Scientist: How does a small protein grip a surface where greasy side chains and polar backbone lie side by side, bordered by charges? That is the problem posed by this site on sterol 24-C-methyltransferase from Dothideomycetes, and our starting point is a 63-residue minibinder.

Target: MQMYFPDNSFDAVYAIEATVHAPSLEGIYSEIFRVLKPGGVFGVYEWLMTDAYDNSNPHHREIRLGIEQGDGISNMEKIEVALAAMKTAGFQLELNEDLADRPDQYPWYWPLSGDLRYMQSVWDFPTLVRMTHLGRGLVHRFVGALEKVSLAPKGTQKTADSLALAADCLVAGGKEKLFTPMYLMVGRKPAA

Starting binder: MKPKKVKVIYIDGGSLLAFEVDDDDLDDDEFIENIIDNAEGFEFDEIDEELLRIVIKTLRKNQ

Co-folded model of the target and the binder:
């Protein structure tokens, strides 16, 4: 990826999911480093796999695949790869923290889990019902019935099934702490 | 005395915004509000504001 800006021209860059637009973390981080002035700052939230992720575990690979397919992430990387990409680009890392794994927070995946313990008010209940396994199962069966009688377009149930699989993978991945949707990194381009 | 200019890039999914903001010795909250105003045409949410705040505080730490 190449940004059409001069070297050393910006004070700050901040980004959410920078990898969506680049084939590699090293590539996009190096380009951001190039356009930053000496002393400039880059901050980013990335979707990354944690140290708990084990590529030799087929269960972990199934969860990763479901998340990547459901969220449009082309290749999710481990935290250590992202940190190494920051260093390789030339950044001095000043902050790195998994913001989705803070103490005293609700689990970031709680709306998808159907876990009523995290309801803050009665107004959360309709959302939880729609996101439960039971609610998703009912949607699946209803959409399937409509397709059989030609009242819904072909593929509607397949799309709903894919979303349900992604939701299940997000909940399982979150509960097993295999990945984080919000890993903070803040790096500084060294002063000249 | 000219105000200091701060040039920023924001990258969000399929969009890139480059802009410039005057730093008139505003506190962090006022400066962040000016950045958001200059990013007119992009939607900001609490997550975007929190990241922006972290970046600005880091940028200003040694200035």
């Amino acid at each position: 990826m190449q940004m059409y800006f001069p070297d050393n021209s910006f004070d700050a860059v901040y980004a959410i999911e920078a990898t969506v637009h680049a084939p590699s973390l090293e590539g996009i981080y190096s380009e951001i480093f190039r356009v930053l002035k000496p002393g400039g700052v880059f901050g980013v939230y990335e979707w990354l796999m944690t140290d708990a992720y084990d590529n030799s575990n087929p269960h972990h690979r199934e969860i990763r695949l479901g998340i990547e397919q459901g969220d449009g992430i082309s290749n999710m990387e481990k935290i250590e790869v992202a940190l190494a990409a920051m260093k390789t680009a030339g950044f001095q890392l000043e902050l790195n923290e998994d913001l989705a794994d803070r103490p005293d927070q609700y689990p970031w995946y709680w709306p998808l889990s159907g876990d009523l313990r995290y309801m803050q008010s009665v107004w959360d209940f309709p959302t939880l019902v729609r996101m439960t396994h039971l609610g998703r199962g009912l949607v699946h069966r209803f959409v399937g019935a409509l397709e059989k009688v030609s009242l819904a377009p072909k593929g509607t149930q397949k799309t709903a099934d894919s979303l349900a699989l992604a939701a299940d993978c997000l909940v399982a991945g979150g509960k097993e702490k295999l990945f984080t949707p919000m890993y903070l990194m803040v790096g500084r381009k060294p002063a000249a | 005395m000219k105000p200091k200019k701060v040039k920023v890039i924001y990258i969000d999914g399929g969009s890139l915004l480059a802009f410039e903001v005057d730093d008139d010795d505003l506190d962090d909250d006022e400066f962040i509000e000016n950045i958001i105003d200059n990013a007119e045409g992009f939607e900001f949410d609490e997550i975007d504001e929190e990241l922006l705040r972290i970046v600005i505080k880091t940028l200003r730490k040694n200035q």

Colleague: Every structure and binding effect here is computed, not measured. Initially, the binder's second strand pairs with the target's backbone from Asp11 to Ile16, while its second helix covers target Tyr14, Val41 and Tyr45. Each variant is compared with the parent sequence, the best design so far.

Scientist: What happens if we change the binder's alanine 18 to lysine and lysine 61 to arginine?

Colleague: The variant ranks worse. Ala18, on the third strand, touches target Phe5 and Phe10, whereas lysine keeps only Phe10. A charge may suit that aromatic patch poorly. On the helix, Arg61 preserves the salt bridge to target Glu94.

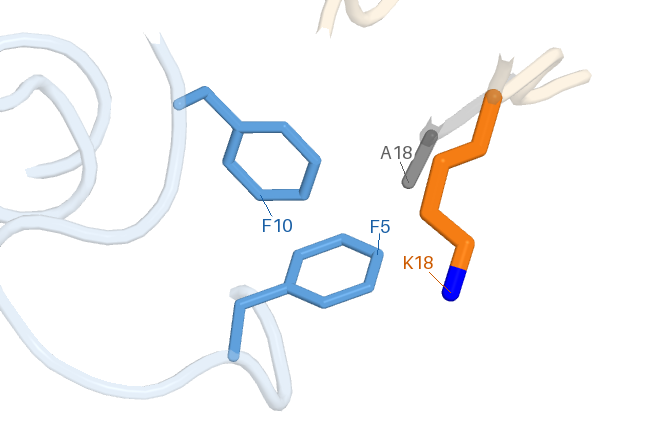
Alanine 18 to lysine near target Phe5 and Phe10, with the old side chain gray, the new one orange and target residues blue. Throughout, dashed lines are the polar contacts of just the one model drawn; the discussion ignores those that don't recur across predictions.

Scientist: And isoleucine 9 to leucine, alanine 18 to proline and isoleucine 36 to valine?

Colleague: Computed binding is about unchanged, so the parent sequence stays. Leu9, on the paired strand, still meets target Phe5, Phe10 and Val13, and Pro18 retains both phenylalanines. Position 36 has no lasting contact with the target.

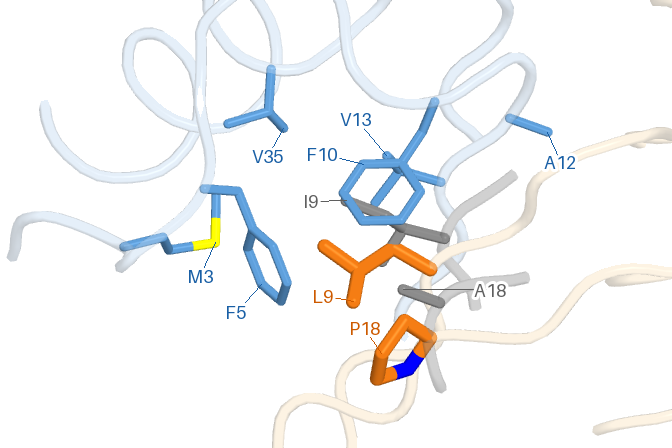
Isoleucine 9 to leucine and alanine 18 to proline, near target Phe5, Phe10 and Val13.

Scientist: What about isoleucine 9 to valine with glutamate 50 to lysine?

Colleague: That is predicted to destabilize the complex. Valine is one carbon smaller and misses target Phe5, as does the binder's Leu16 now. Position 50 only grazes target Tyr45 with either charge, so thinner hydrophobic packing is the likelier cause.

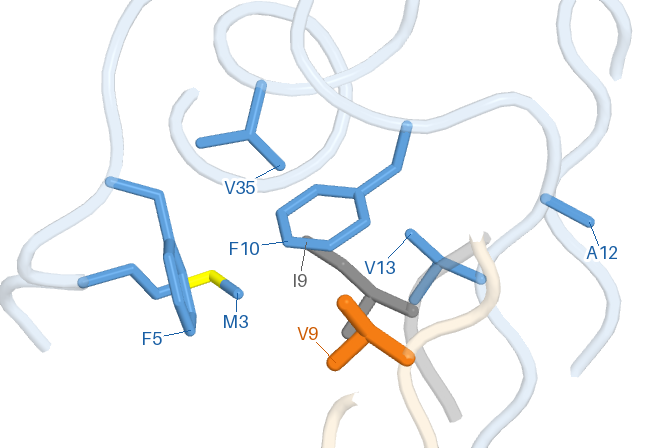
Isoleucine 9 to valine, near target Phe5, Phe10 and Val13.

Scientist: Glycine 14 to aspartate, together with lysine 61 to arginine?

Colleague: It ranks about level. Asp14, on the third strand, gives up glycine's backbone hydrogen bond to target His21. Arg61, like lysine, pairs with target Glu94 while lying near the like-charged Arg188.

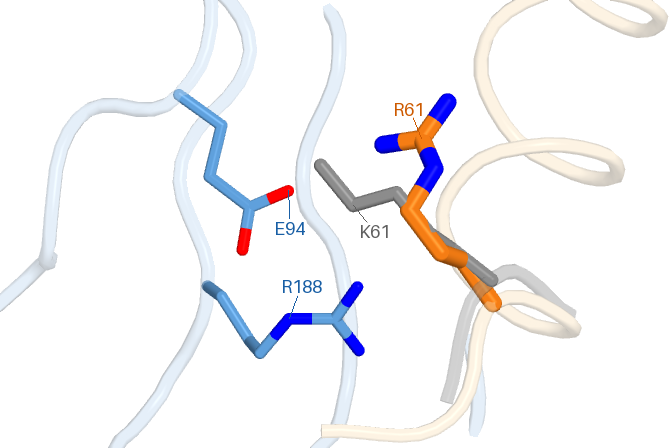
Lysine 61 to arginine, beside target Glu94 and Arg188.

Scientist: Suppose we combine lysine 7 to arginine, leucine 16 to tyrosine and leucine 52 to lysine.

Colleague: Computed binding goes down. Arg7 adds a hydrogen bond to the backbone of target Ser9, and Tyr16 reaches target Met1, but the binder's Ile54 loses target Leu184. Lys52 brings a charge to the helix face against target Tyr14, which may outweigh the gains.

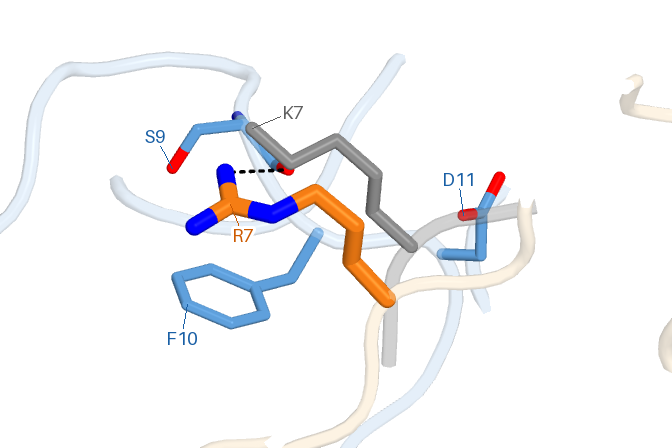
Lysine 7 to arginine, beside target Ser9, Phe10 and Asp11.

Scientist: How does valine 8 to isoleucine fare with lysine 61 to arginine?

Colleague: Predicted stability hardly moves. Either strand residue rests on target Tyr14, and Arg61 keeps its salt bridge. Binder Asp12 and Asp45 gain salt bridges to target Arg141 without evident benefit, perhaps because water competes for exposed charges.

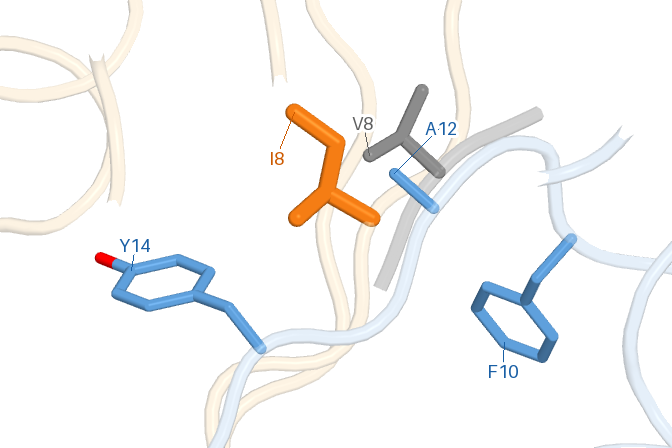
Valine 8 to isoleucine, near target Ala12 and Tyr14.

Scientist: What of lysine 7 to arginine with isoleucine 9 to leucine?

Colleague: This pair is predicted to stabilize the complex and becomes the parent sequence. Arg7 keeps lysine's contacts, while Leu9 adds target Met3 to Phe5, Phe10 and Val13. Fuller coverage of that oily patch could explain it, though Leu9 brings no gain in its earlier combination, so neither mutation earns sole credit.

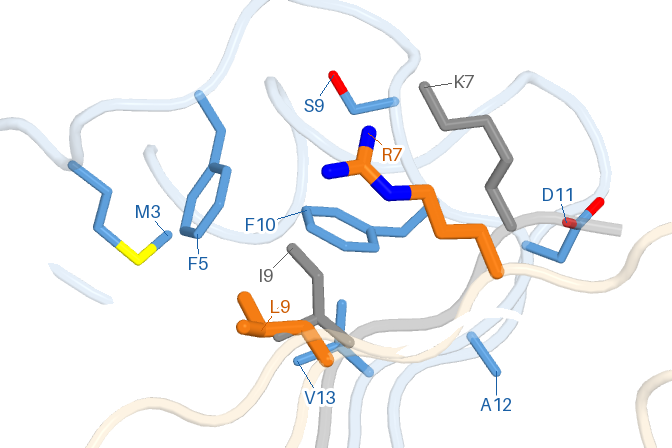
Lysine 7 to arginine and isoleucine 9 to leucine, near target Met3, Phe5 and Phe10.

Scientist: From there, arginine 7 to histidine, leucine 51 to phenylalanine and leucine 59 to isoleucine?

Colleague: The result ranks worse. Leu51 nestles among target Tyr14, Ile16, Gly43, Val44 and Tyr45, but phenylalanine retains only Tyr45, and the binder shifts. The rigid ring probably fits badly. His7 preserves the strand contacts, and Ile59 trades target Asp11 for Val186.

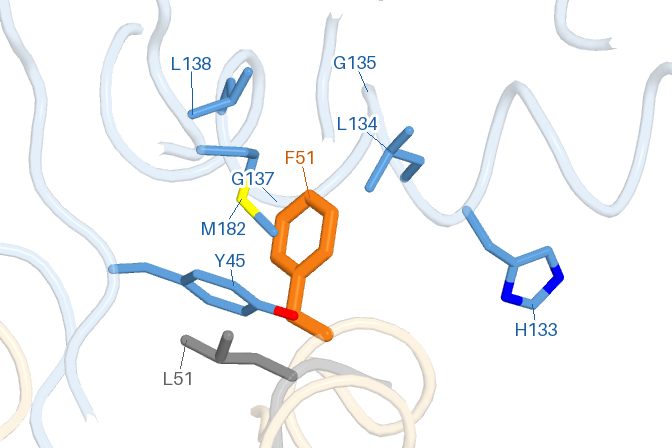
Leucine 51 to phenylalanine near target Tyr45 and Leu134, with the old binder laid onto the new pose.

Scientist: And leucine 9 to valine, alanine 18 to threonine and phenylalanine 44 to leucine?

Colleague: Down goes computed binding. Val9 loses target Met3 and Phe5, again suggesting too short a reach. Leu44, in a loop, largely lets go of target Tyr14, while Thr18 keeps alanine's partners.

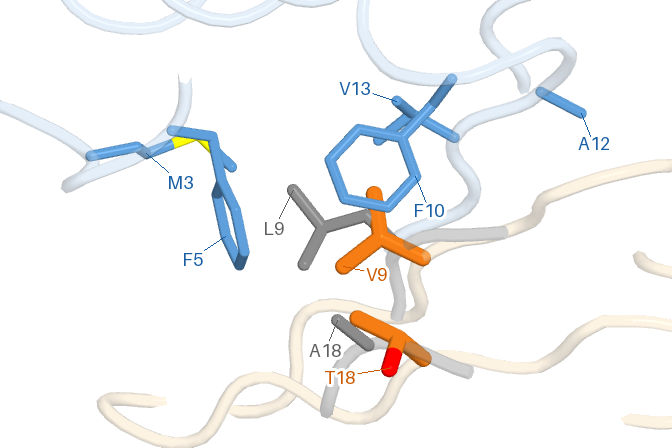
Leucine 9 to valine and alanine 18 to threonine, near target Met3, Phe5 and Phe10.

Scientist: What comes of leucine 9 to isoleucine plus isoleucine 11 to tyrosine?

Colleague: The prediction is a destabilized complex. Ile9 drops target Met3. Tyr11 keeps the strand pairing but leaves target Val13 and Ile32 for Met1, Ala18 and Ile28. Its ring may be too large for the hollow that isoleucine fills.

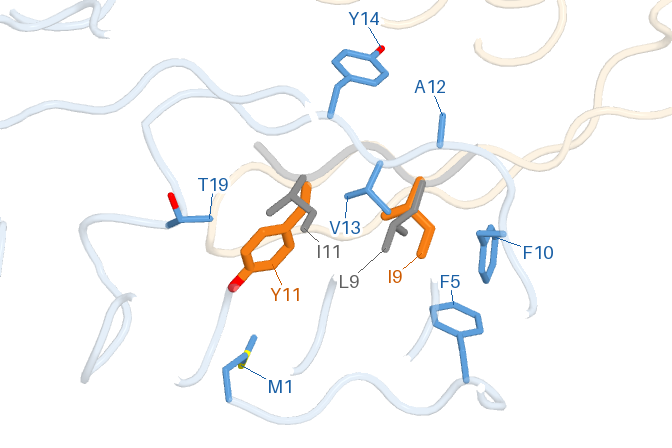
Isoleucine 11 to tyrosine and leucine 9 to isoleucine, near target Met1, Phe5 and Val13.

Scientist: How about leucine 9 to tyrosine and isoleucine 47 to asparagine?

Colleague: They rank worse than the parent sequence. Tyr9 keeps leucine's partners, although binder Leu16 loses target Met3. On the helix, Asn47 exchanges packing against target Tyr45 for a hydrogen bond to the backbone of target His133, possibly poor compensation for a hydrophobic contact.

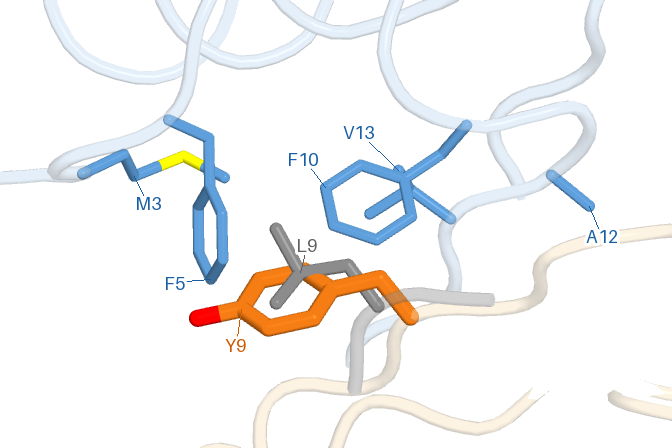
Leucine 9 to tyrosine, near target Met3, Phe5 and Phe10.

Scientist: Aspartate 48 to tyrosine with valine 55 to tyrosine?

Colleague: Computed binding goes down sharply. Val55 sits against target Val41 and Gly43, where there seems little room. Tyr55 makes hydrogen bonds to the target's backbone, but binder Leu51 loses target Gly43 and Val44, and binder Thr58 loses Val41. The ring may pry the helix from its seat, despite Tyr48 engaging target Ile16 and Arg141.

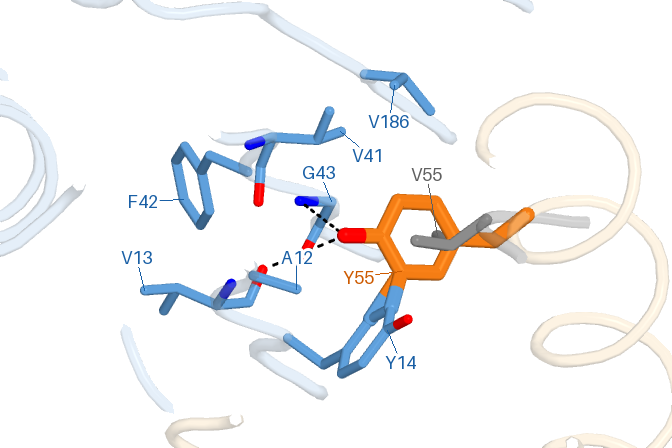
Valine 55 to tyrosine near target Tyr14, Val41 and Gly43, with the old binder laid onto the new pose.

Scientist: What do isoleucine 11 to lysine and glutamate 50 to arginine do?

Colleague: They are predicted to destabilize the complex. Lys11 abandons target Val13, Ala15 and Ile32 and lies toward Glu31, plausibly because its charge avoids burial. The binder shifts, losing backbone bonds from positions 7 and 11. Arg50 merely brushes the target.

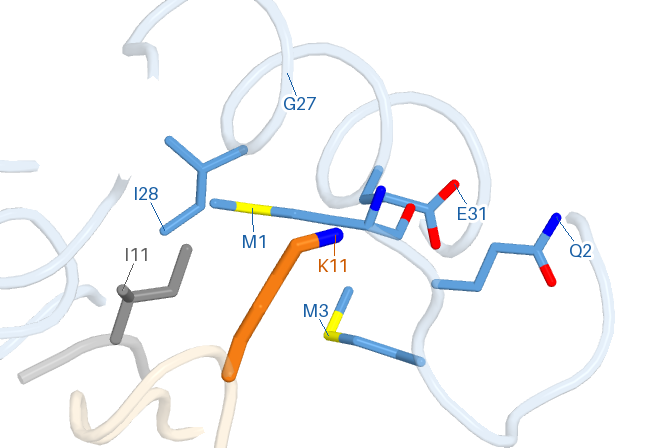
Isoleucine 11 to lysine near target Met3, Ile28 and Glu31, with the old binder laid onto the new pose.

Scientist: And tyrosine 10 to histidine, aspartate 22 to valine and aspartate 48 to glutamate?

Colleague: Computed binding goes up, and all three enter the parent sequence. Unlike the marginal aspartate, Glu48 leans on target Ile16, and its backbone hydrogen-bonds to target Tyr14. His10 relinquishes both of those residues, and position 22 stays clear of the target. The binder moves, releasing Arg7 from target Asp11 and setting Leu16 on target Val13, Ala15 and Ile32. The lysine 11 variant shows some of the same changes, so they alone don't explain the gain.

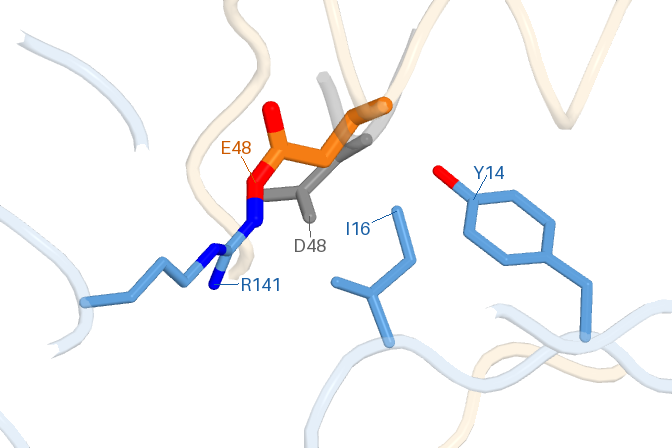
Aspartate 48 to glutamate, near target Tyr14, Ile16 and Arg141.

Scientist: What about leucine 9 to isoleucine with threonine 58 to glutamate?

Colleague: This variant ranks better and is carried forward. Glu58 keeps threonine's packing on target Val41 and Val186 and adds a salt bridge to Arg188, which may outweigh repulsion from target Glu94. In this pose, Ile9 reaches target Met3 as well as the phenylalanines that leucine touches. Either mutation could contribute.

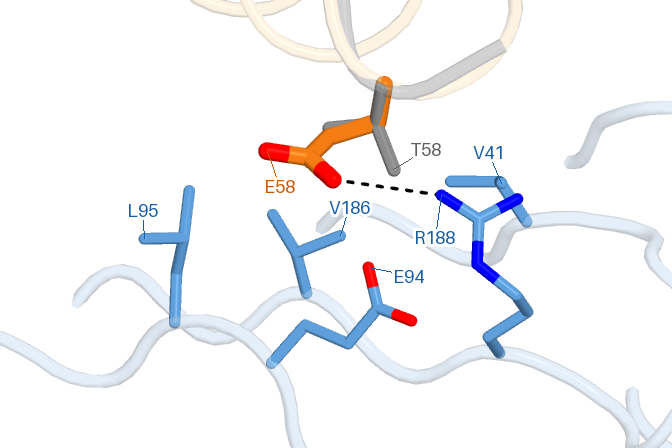
Threonine 58 to glutamate, near target Val41, Glu94, Val186 and Arg188.

Scientist: Where does that leave the design?

Colleague: That variant is the best overall and ranks far better than the start, with a confidently predicted interface. It carries Arg7, His10, Val22, Glu48 and Glu58, with isoleucine restored at position 9. Its third strand now pairs with the target, through binder Leu17 and Phe19.

Final binder: MKPKKVRVIHIDGGSLLAFEVVDDDLDDDEFIENIIDNAEGFEFDEIEEELLRIVIKELRKNQ

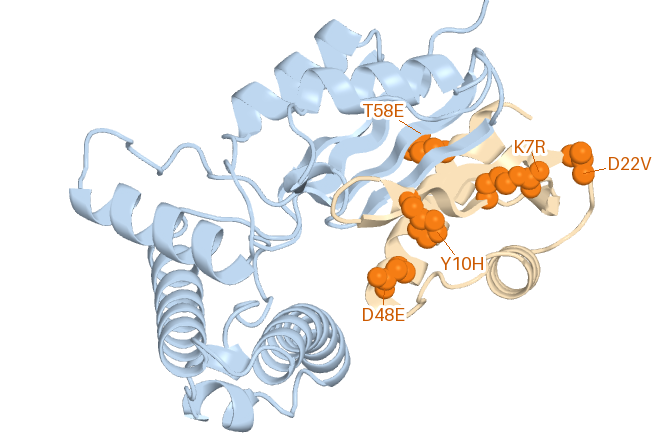
The final complex, with the target pale blue, the binder pale orange and side chains that differ from the start as orange spheres.

Scientist: So what does this target want from a binder?

Colleague: The predictions favor a strand paired with the target's backbone around Asp11 to Tyr14, backed by hydrophobic side chains. Binder position 9 suits isoleucine or leucine, depending on context, to cover target Met3, Phe5 and Phe10. An aliphatic residue, Ile11 or Leu16 according to the pose, fills the space by target Val13, Ala15 and Ile32. On the helix, they favor Ile47 against target Tyr45, Leu51 beside Tyr14 and Gly43, and a compact residue at 55. In the final model, glutamates at 48 and 58 pair with target Arg141 and Arg188.

Since the mutations come in groups, the warnings are inferences: avoid rings at binder positions 11, 51 and 55, valine at 9, asparagine at 47, and lysine at 11, 18 or 52. Extra polar contacts seem a poor trade when they cost hydrophobic fit.